User: The target is a histidine kinase from Verrucomicrobiota: MDLTRILDKRILLADDEPGVREAISMLLTVDGHTVTGAANGREALHLFQAEHFDVVITDFAMPEMKGNELAAAIRRLAPTQPIIMITAYPNSLIGADNPVDQVLTKPFRLDDLRQAIAGVLDPYRAQ

The starting design is a 64-residue minibinder: SEPEKYPKKLLKIMYDAIVEFEEAIEKSKDKEEARKELKRFVDKMNIYLDAYQVAAELYRKELQ

This is the structural model for those sequences.
Amino acid sequence: MDLTRILDKRILLADDEPGVREAISMLLTVDGHTVTGAANGREALHLFQAEHFDVVITDFAMPEMKGNELAAAIRRLAPTQPIIMITAYPNSLIGADNPVDQVLTKPFRLDDLRQAIAGVLDPYRAQ
Amino acid sequence: SEPEKYPKKLLKIMYDAIVEFEEAIEKSKDKEEARKELKRFVDKMNIYLDAYQVAAELYRKELQ
């Protein structure tokens, strides 16, 4: 199995900033991924329950339902769902309950996004 | 989607982010608030610039 470049996955992207959501979606489509966007955690959870996704990518700082709360809700529904959290403040998550598989620090580039996706889809990850 | 549309769309996204930042700094009441707004802006702009570079390269290849 070649894990150098992951292609053609279904991705749920939760971020309350439309510009960030659009920019990340464009980057993800370079590798053929199909991206479904959500503007908040509640919308993301609705979409997650209606469709299958290979990876969930969520921002931490969202109004009403933060990314860690969304991740916790998803874990209750699908304990093994690959989840990536995006944050500007990764140190604020030290010692907190953070039920995600990878944390991606802002700012990031396309290659960082590729590595995070490959990491959470690695069949040998410690889970 | 069409490669020539993404550079234009990203430029507008960046322009809107600059305007938003300018307004946020104007409204900031202390150094802590201004620092958070600056970090938020810089983090976003770095993501947008990477996306723009990727989009522009794809468009350049389409012109060959």
């Amino acid at each position: 199995m070649d894990l150098t470049r992951i292609l053609d996955k279904r991705i749920l992207l939760a971020d309350d900033e439309p510009g960030v959501r659009e920019a990340i979606s464009m980057l993800l489509t370079v590798d053929g991924h199909t991206v479904t966007g959500a503007a908040n955690g509640r919308e993301a959870l609705h979409l997650f329950q209606a469709e299958h996704f290979d990876v969930v990518i969520t921002d931490f700082a969202m109004p009403e339902m933060k990314g860690n709360e969304l991740a916790a809700a998803i874990r209750r529904l699908a304990p093994t769902q690959p989840i990536i959290m995006i944050t500007a403040y990764p140190n604020s998550l030290i010692g907190a309950d953070n039920p995600v598989d990878q944390v991606l620090t802002k700012p990031f580039r396309l290659d960082d996004l590729r590595q995070a996706i490959a990491g959470v889809l690695d069949p040998y990850r410690a889970q | 989607s069409e490669p020539e549309k993404y550079p234009k769309k990203l430029l507008k996204i960046m322009y809107d982010a600059i305007v938003e930042f300018e307004e946020a700094i104007e409204k900031s009441k202390d150094k802590e608030e201004a620092r958070k707004e600056l970090k938020r802006f810089v983090d976003k702009m770095n993501i947008y610039l990477d996306a723009y570079q990727v989009a522009a390269e794809l468009y350049r290849k389409e012109l060959q």

Where do they meet?

Advisor: The binder's second helix lies across a largely hydrophobic patch that includes target V20, A23, M26, L27 and L110, and along the target's K106 to R109 loop. Its first helix covers the side around target G19, E22 and M26. Target E17, E22 and R109 supply salt bridges. The structures are computed, and every verdict on binding is predicted from the modelled interface rather than measured.

User: The first candidate is I13N, in the binder's first helix, where I13 rests against target G19 and E22. What happens?

Advisor: The modelled interface deteriorates. N13 hydrogen-bonds to target E22 but gives up the packing, which the new bond apparently cannot replace.

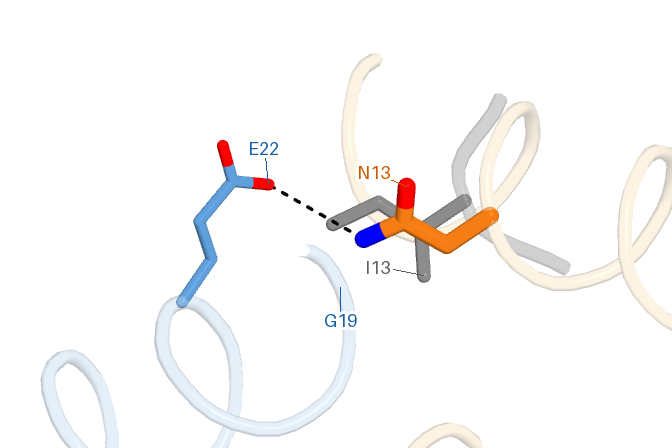
I13N beside target G19 and E22, with the old side chain gray, the new one orange and target residues blue. Only one of the repeated predictions is pictured each time, with dashes for its possible hydrogen bonds; the description keeps to bonds found in a majority of the models.

User: What about A51V? In the second helix, A51 contacts target A23 and L27.

Advisor: It scores far below the starting design. V51 adds target M26, but binder L10, I47 and D50 lose packing with target A23, K106 and R109, respectively. The branched side chain probably wedges the surfaces apart.

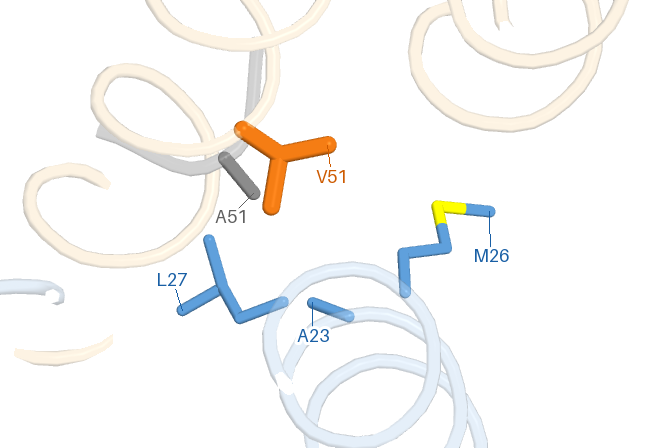
A51V with target A23, M26 and L27.

User: Binder D50 lies against target R109, forms a salt bridge with it and hydrogen-bonds to the target's L110 backbone. How does D50H fare?

Advisor: The modelled interface improves, making this the best design so far, and D50H is carried forward. H50 loses the salt bridge but keeps the backbone bond and nestles against target L27, R109 and L110, while binder V54 lets go of L110. Broader packing by the ring seems to outweigh the charge pair.

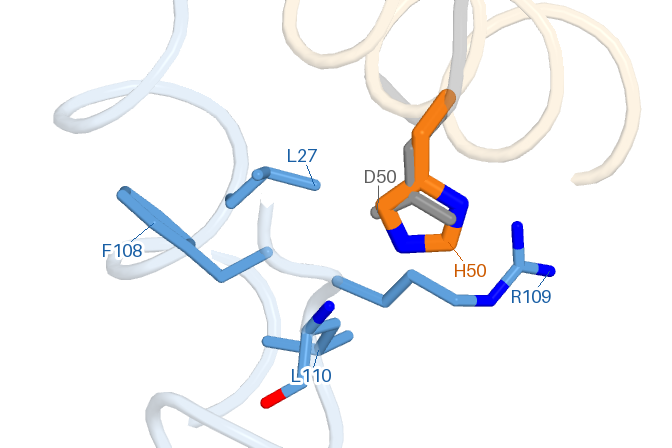
D50H among target L27, F108, R109 and L110.

User: Binder Q53, a turn further along, has no consistent target contact. What does Q53E do?

Advisor: It comes out level with the best design so far and is not kept. E53 forms a salt bridge with target R109, perhaps too exposed to water to add much.

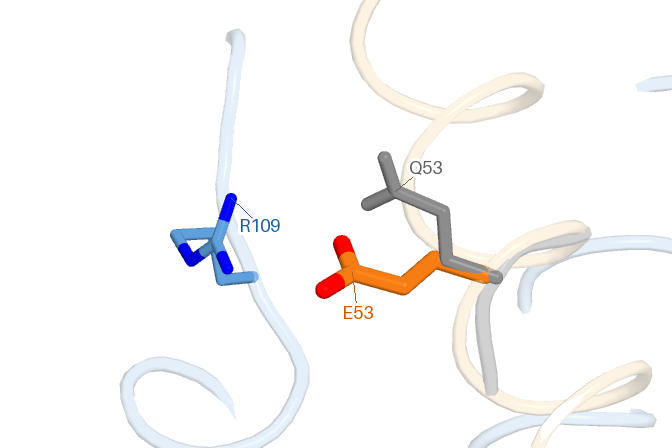
Q53E near target R109.

User: And N46G, where the second-helix asparagine leans on target P107?

Advisor: The calculation shows little preference, so N46 stays. Glycine only grazes target P107, suggesting that this packing contributes little.

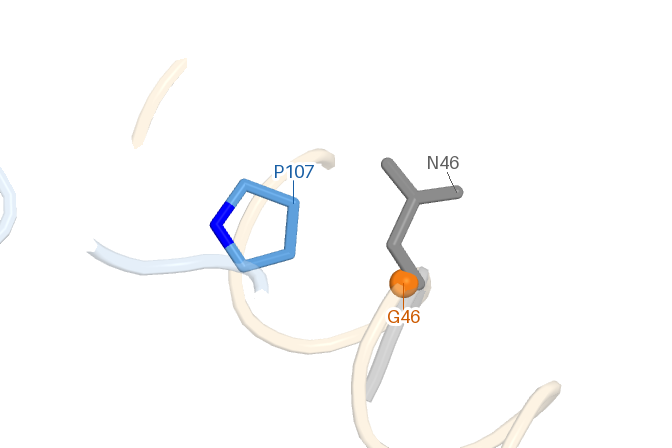
N46G beside target P107.

User: Binder H50 contacts target L27, R109 and L110 and bonds to the L110 backbone. What comes of H50F?

Advisor: This candidate is disfavored. Phenylalanine meets the same residues, but its ring cannot make the hydrogen bond, which may be part of the cost. Binder K39 also slips off target A88.

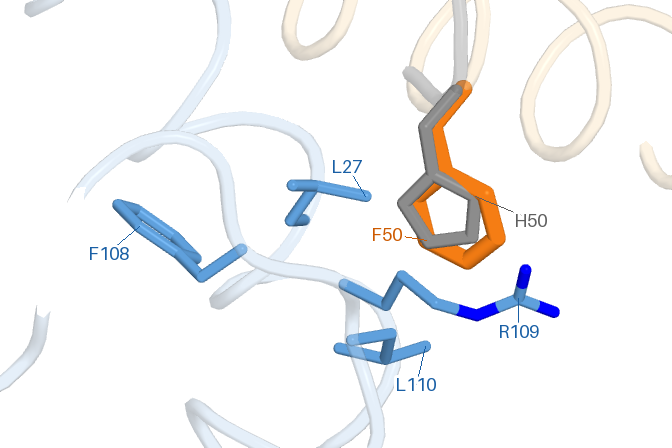
H50F with target L27, F108, R109 and L110.

User: Late in the second helix, A55 sits against target M26. How does A55I compare?

Advisor: It scores about the same and is set aside. I55 only brushes target M26 and V30. Binder K9 and L10 gain target M26, and binder L58 gains target V30, but packing fades between binder K9, A51 and V54 and target E22, A23 and M26, respectively. The shifts plausibly cancel.

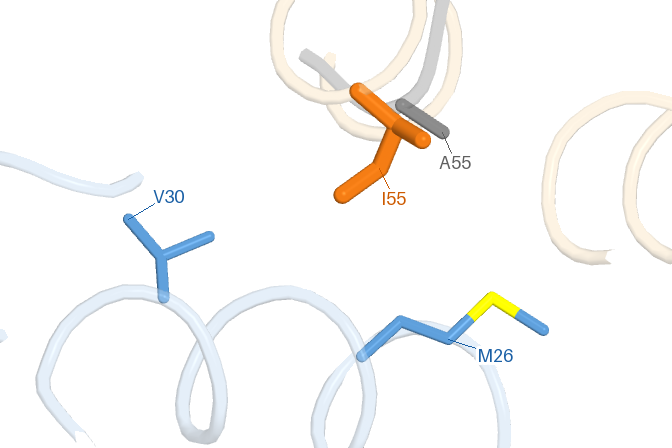
A55I near target M26 and V30.

User: Y6 reaches target M26 from the binder's first helix. What about Y6L?

Advisor: There is no appreciable change, and Y6 remains. Leucine makes no lasting contact, and binder A51 and V54 lose target A23 and M26, respectively. Binder L10 picks up M26, which may compensate.

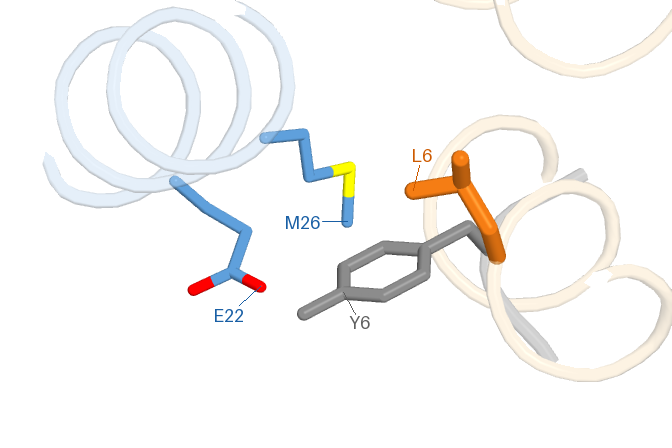
Y6L with target E22 and M26.

User: What if H50W replaces the histidine lying against target L27, R109 and L110?

Advisor: The modelled interface deteriorates sharply. W50 holds only target R109, without the backbone bond. Binder V54 regains target L110, but binder K39 and I47 lose target A88 and P107, respectively. The double ring is probably too large to sit where histidine does.

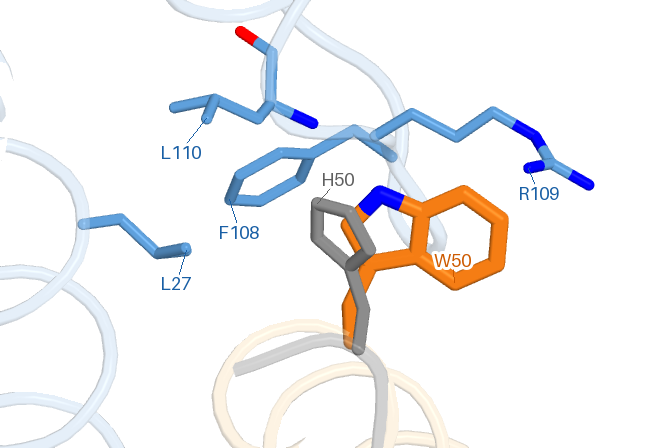
H50W among target L27, F108, R109 and L110.

User: V54, in the binder's second helix, touches target M26 and L27. How does V54P do?

Advisor: The calculation strongly disfavors it. P54 contacts target L27 and L110, while binder H50 loses both target L27 and its backbone bond, and first-helix contacts shift toward target M26. Proline lacks the amide hydrogen a helix needs, so it likely distorts the turn carrying H50.

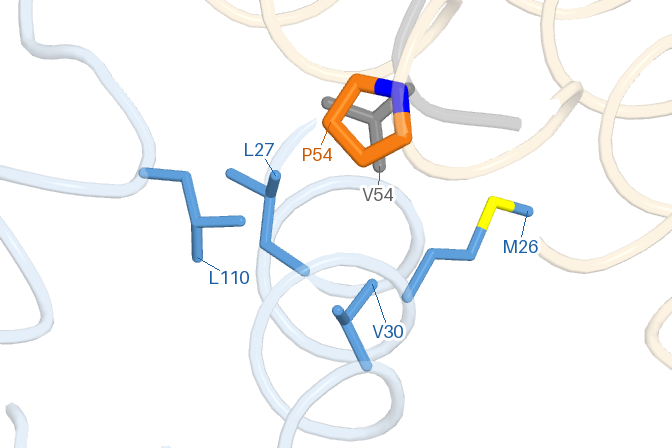
V54P with target M26, L27, V30 and L110.

User: And H50T, exchanging the ring that meets target L27, R109 and L110 for a small polar side chain?

Advisor: That scores below the best design so far. T50 keeps target L27 and R109 but leaves L110, bonding to the target's F108 backbone instead. Binder K39 and I47 also lose some packing. Threonine may be too short to bridge the same space.

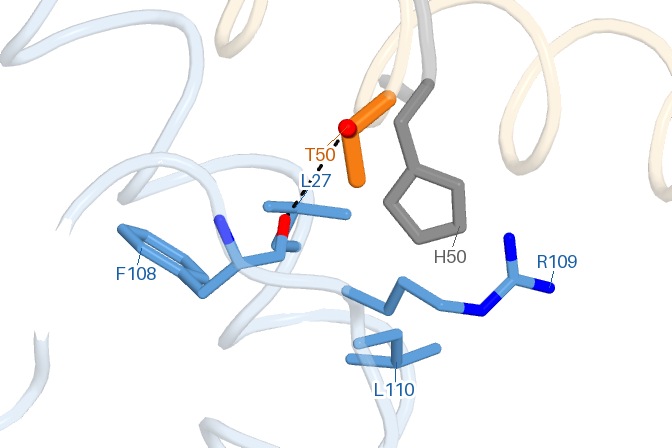
H50T beside target L27, F108, R109 and L110.

User: In the first helix, L10 rests on target A23. What does L10R give?

Advisor: A large deterioration of the modelled interface. R10 merely skims target M26. Binder Y52 takes over that methionine from binder Y6, binder I13 loses target E22, and binder Y48 loses its bond to the target's V20 backbone. A long, charged side chain seems to unsettle this nonpolar junction.

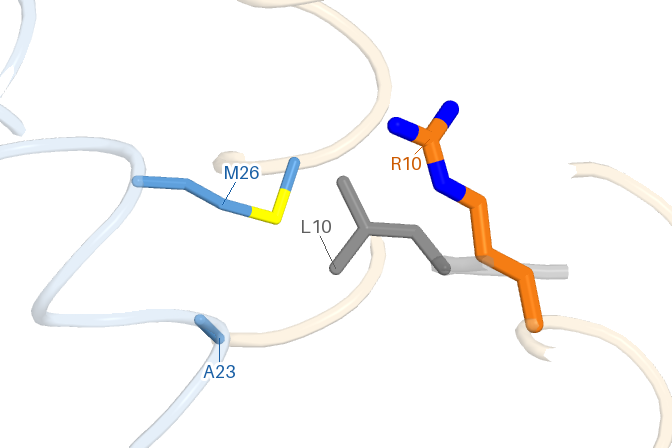
L10R near target A23 and M26.

User: D43, in the second helix, lies against target K106. How about D43E?

Advisor: The result is essentially a tie, so D43 is retained. The longer E43 has only glancing contact with target A88, Y89 and K106. Binder K39 trades packing with target A88 for a hydrogen bond to target Y89, possibly offsetting losses such as binder I47's contact with target K106.

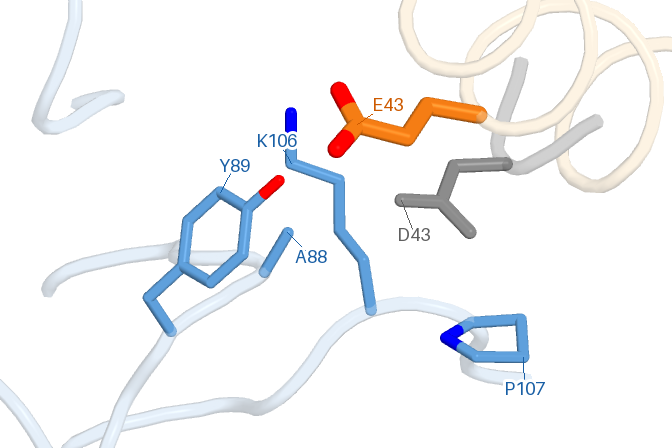
D43E with target A88, Y89, K106 and P107.

User: H50Y puts tyrosine where histidine touches target L27, R109 and L110 and bonds to the backbone. What is predicted?

Advisor: It is disfavored. Y50 preserves all those interactions, so its own contacts do not explain the result. Binder K39, D43 and N46 lose target A88, K106 and P107, respectively, suggesting that the helix shifts to accommodate the longer side chain.

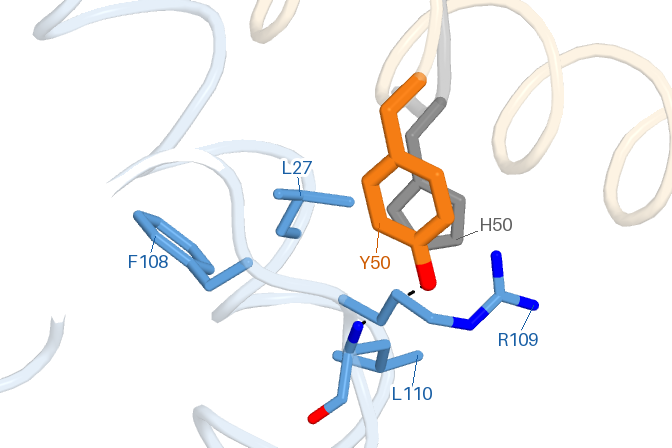
H50Y among target L27, F108, R109 and L110.

User: What about V54I, given the valine's contacts with target M26 and L27?

Advisor: The modelled interface holds steady, and V54 stays. I54 keeps target M26 and swaps L27 for L110, which binder H50 then loses. The extra carbon appears mainly to redistribute packing.

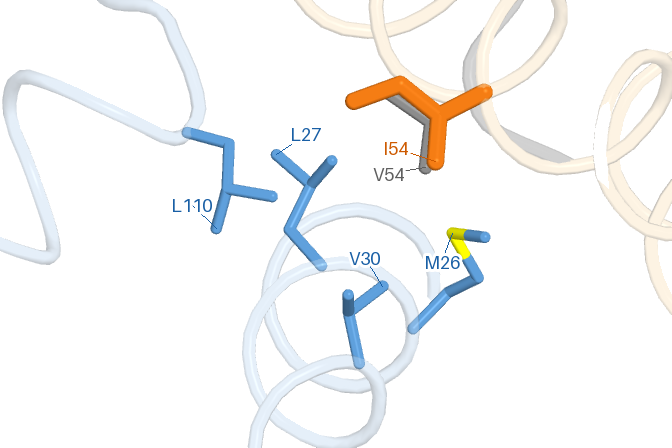
V54I beside target M26, L27, V30 and L110.

User: Midway along the second helix, I47 covers target K106, P107 and F108. What happens with I47T?

Advisor: It roughly matches the best design so far and is not adopted. T47 leaves that loop and makes only faint contact with target A23 and I24, while binder K39 and H50 also shed packing. The contacts do not explain why this costs so little.

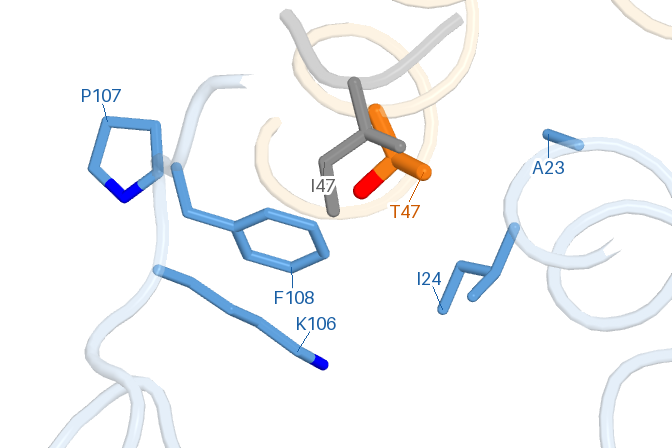
I47T with target A23, I24, K106, P107 and F108.

User: P7, early in the first helix, makes no persistent target contact. How does P7M fare?

Advisor: The calculation favors it, so it joins D50H in the best design so far. M7 has no persistent target contact either, and binder K9 and A51 lose packing with target E22 and A23, respectively. Replacing proline might let the helix settle better, but the contacts offer no clear explanation.

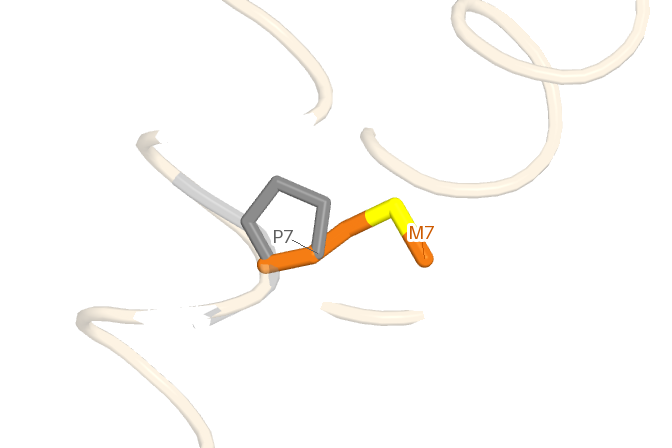
P7M, with no target residue close enough to be drawn.

User: In that design, A55 only lightly touches target M26. What does A55M do?

Advisor: It makes little difference and is left out. M55 sits more firmly against target M26, but as with isoleucine, extra bulk here seems to earn nothing overall.

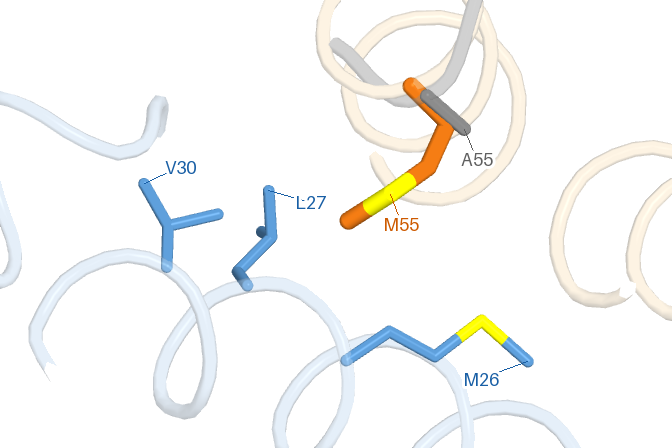
A55M near target M26, L27 and V30.

User: And I13L, reshaping the side chain that contacts target G19 and E22?

Advisor: The two designs score about alike, and I13 stays. L13 keeps only target G19, and binder K44 loses its salt bridge with target E17. In possible compensation, binder Y6 hydrogen-bonds to target T29, and binder I47 reaches target V20 and I24.

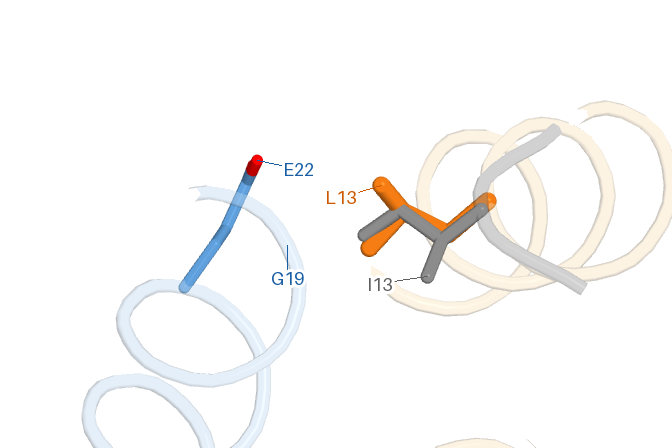
I13L beside target G19 and E22.

User: Which design is best overall?

Advisor: The one carrying the mutations P7M and D50H, which scores far above the start and has a confidently predicted interface: SEPEKYMKKLLKIMYDAIVEFEEAIEKSKDKEEARKELKRFVDKMNIYLHAYQVAAELYRKELQ

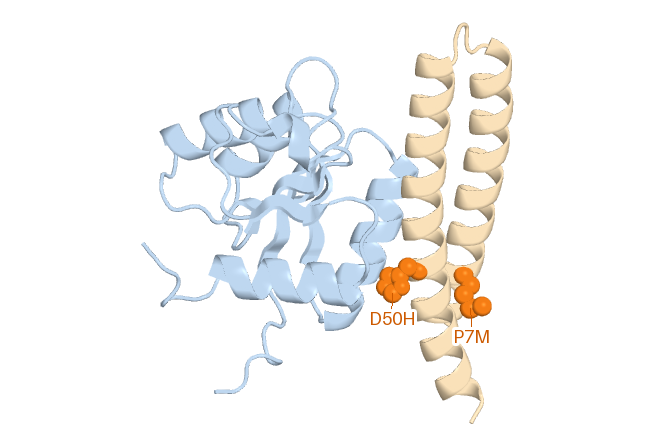
The final complex, with the target pale blue, the binder pale orange and the side chains changed by P7M and D50H as orange spheres.

User: So what does this target want from a binder?

Advisor: The predictions favor closely fitted nonpolar side chains over target A23, M26 and L27: on the binder, leucine at 10, a small alanine at 51, and valine or isoleucine at 54. Isoleucine or leucine suits binder position 13. At 50, histidine is preferred to every alternative tried, probably because it combines packing and a bond to the target's L110 backbone in a compact ring. Away from the contact surface, methionine is favored over proline at 7.

Binder Y48 bonds to the target's V20 backbone, binder R40 and K44 pair with target E17, and binder K9 pairs with target E22, though no candidate tests these positions directly. Binder positions 6, 43, 46, 47, 53 and 55 tolerate the mutations tried without gaining from them.

The calculation argues against arginine at 10, asparagine at 13, added bulk at 51, proline at 54, and threonine or larger rings at 50. A new contact alone is a poor guide to predicted binding, because it often comes with losses elsewhere along the helices.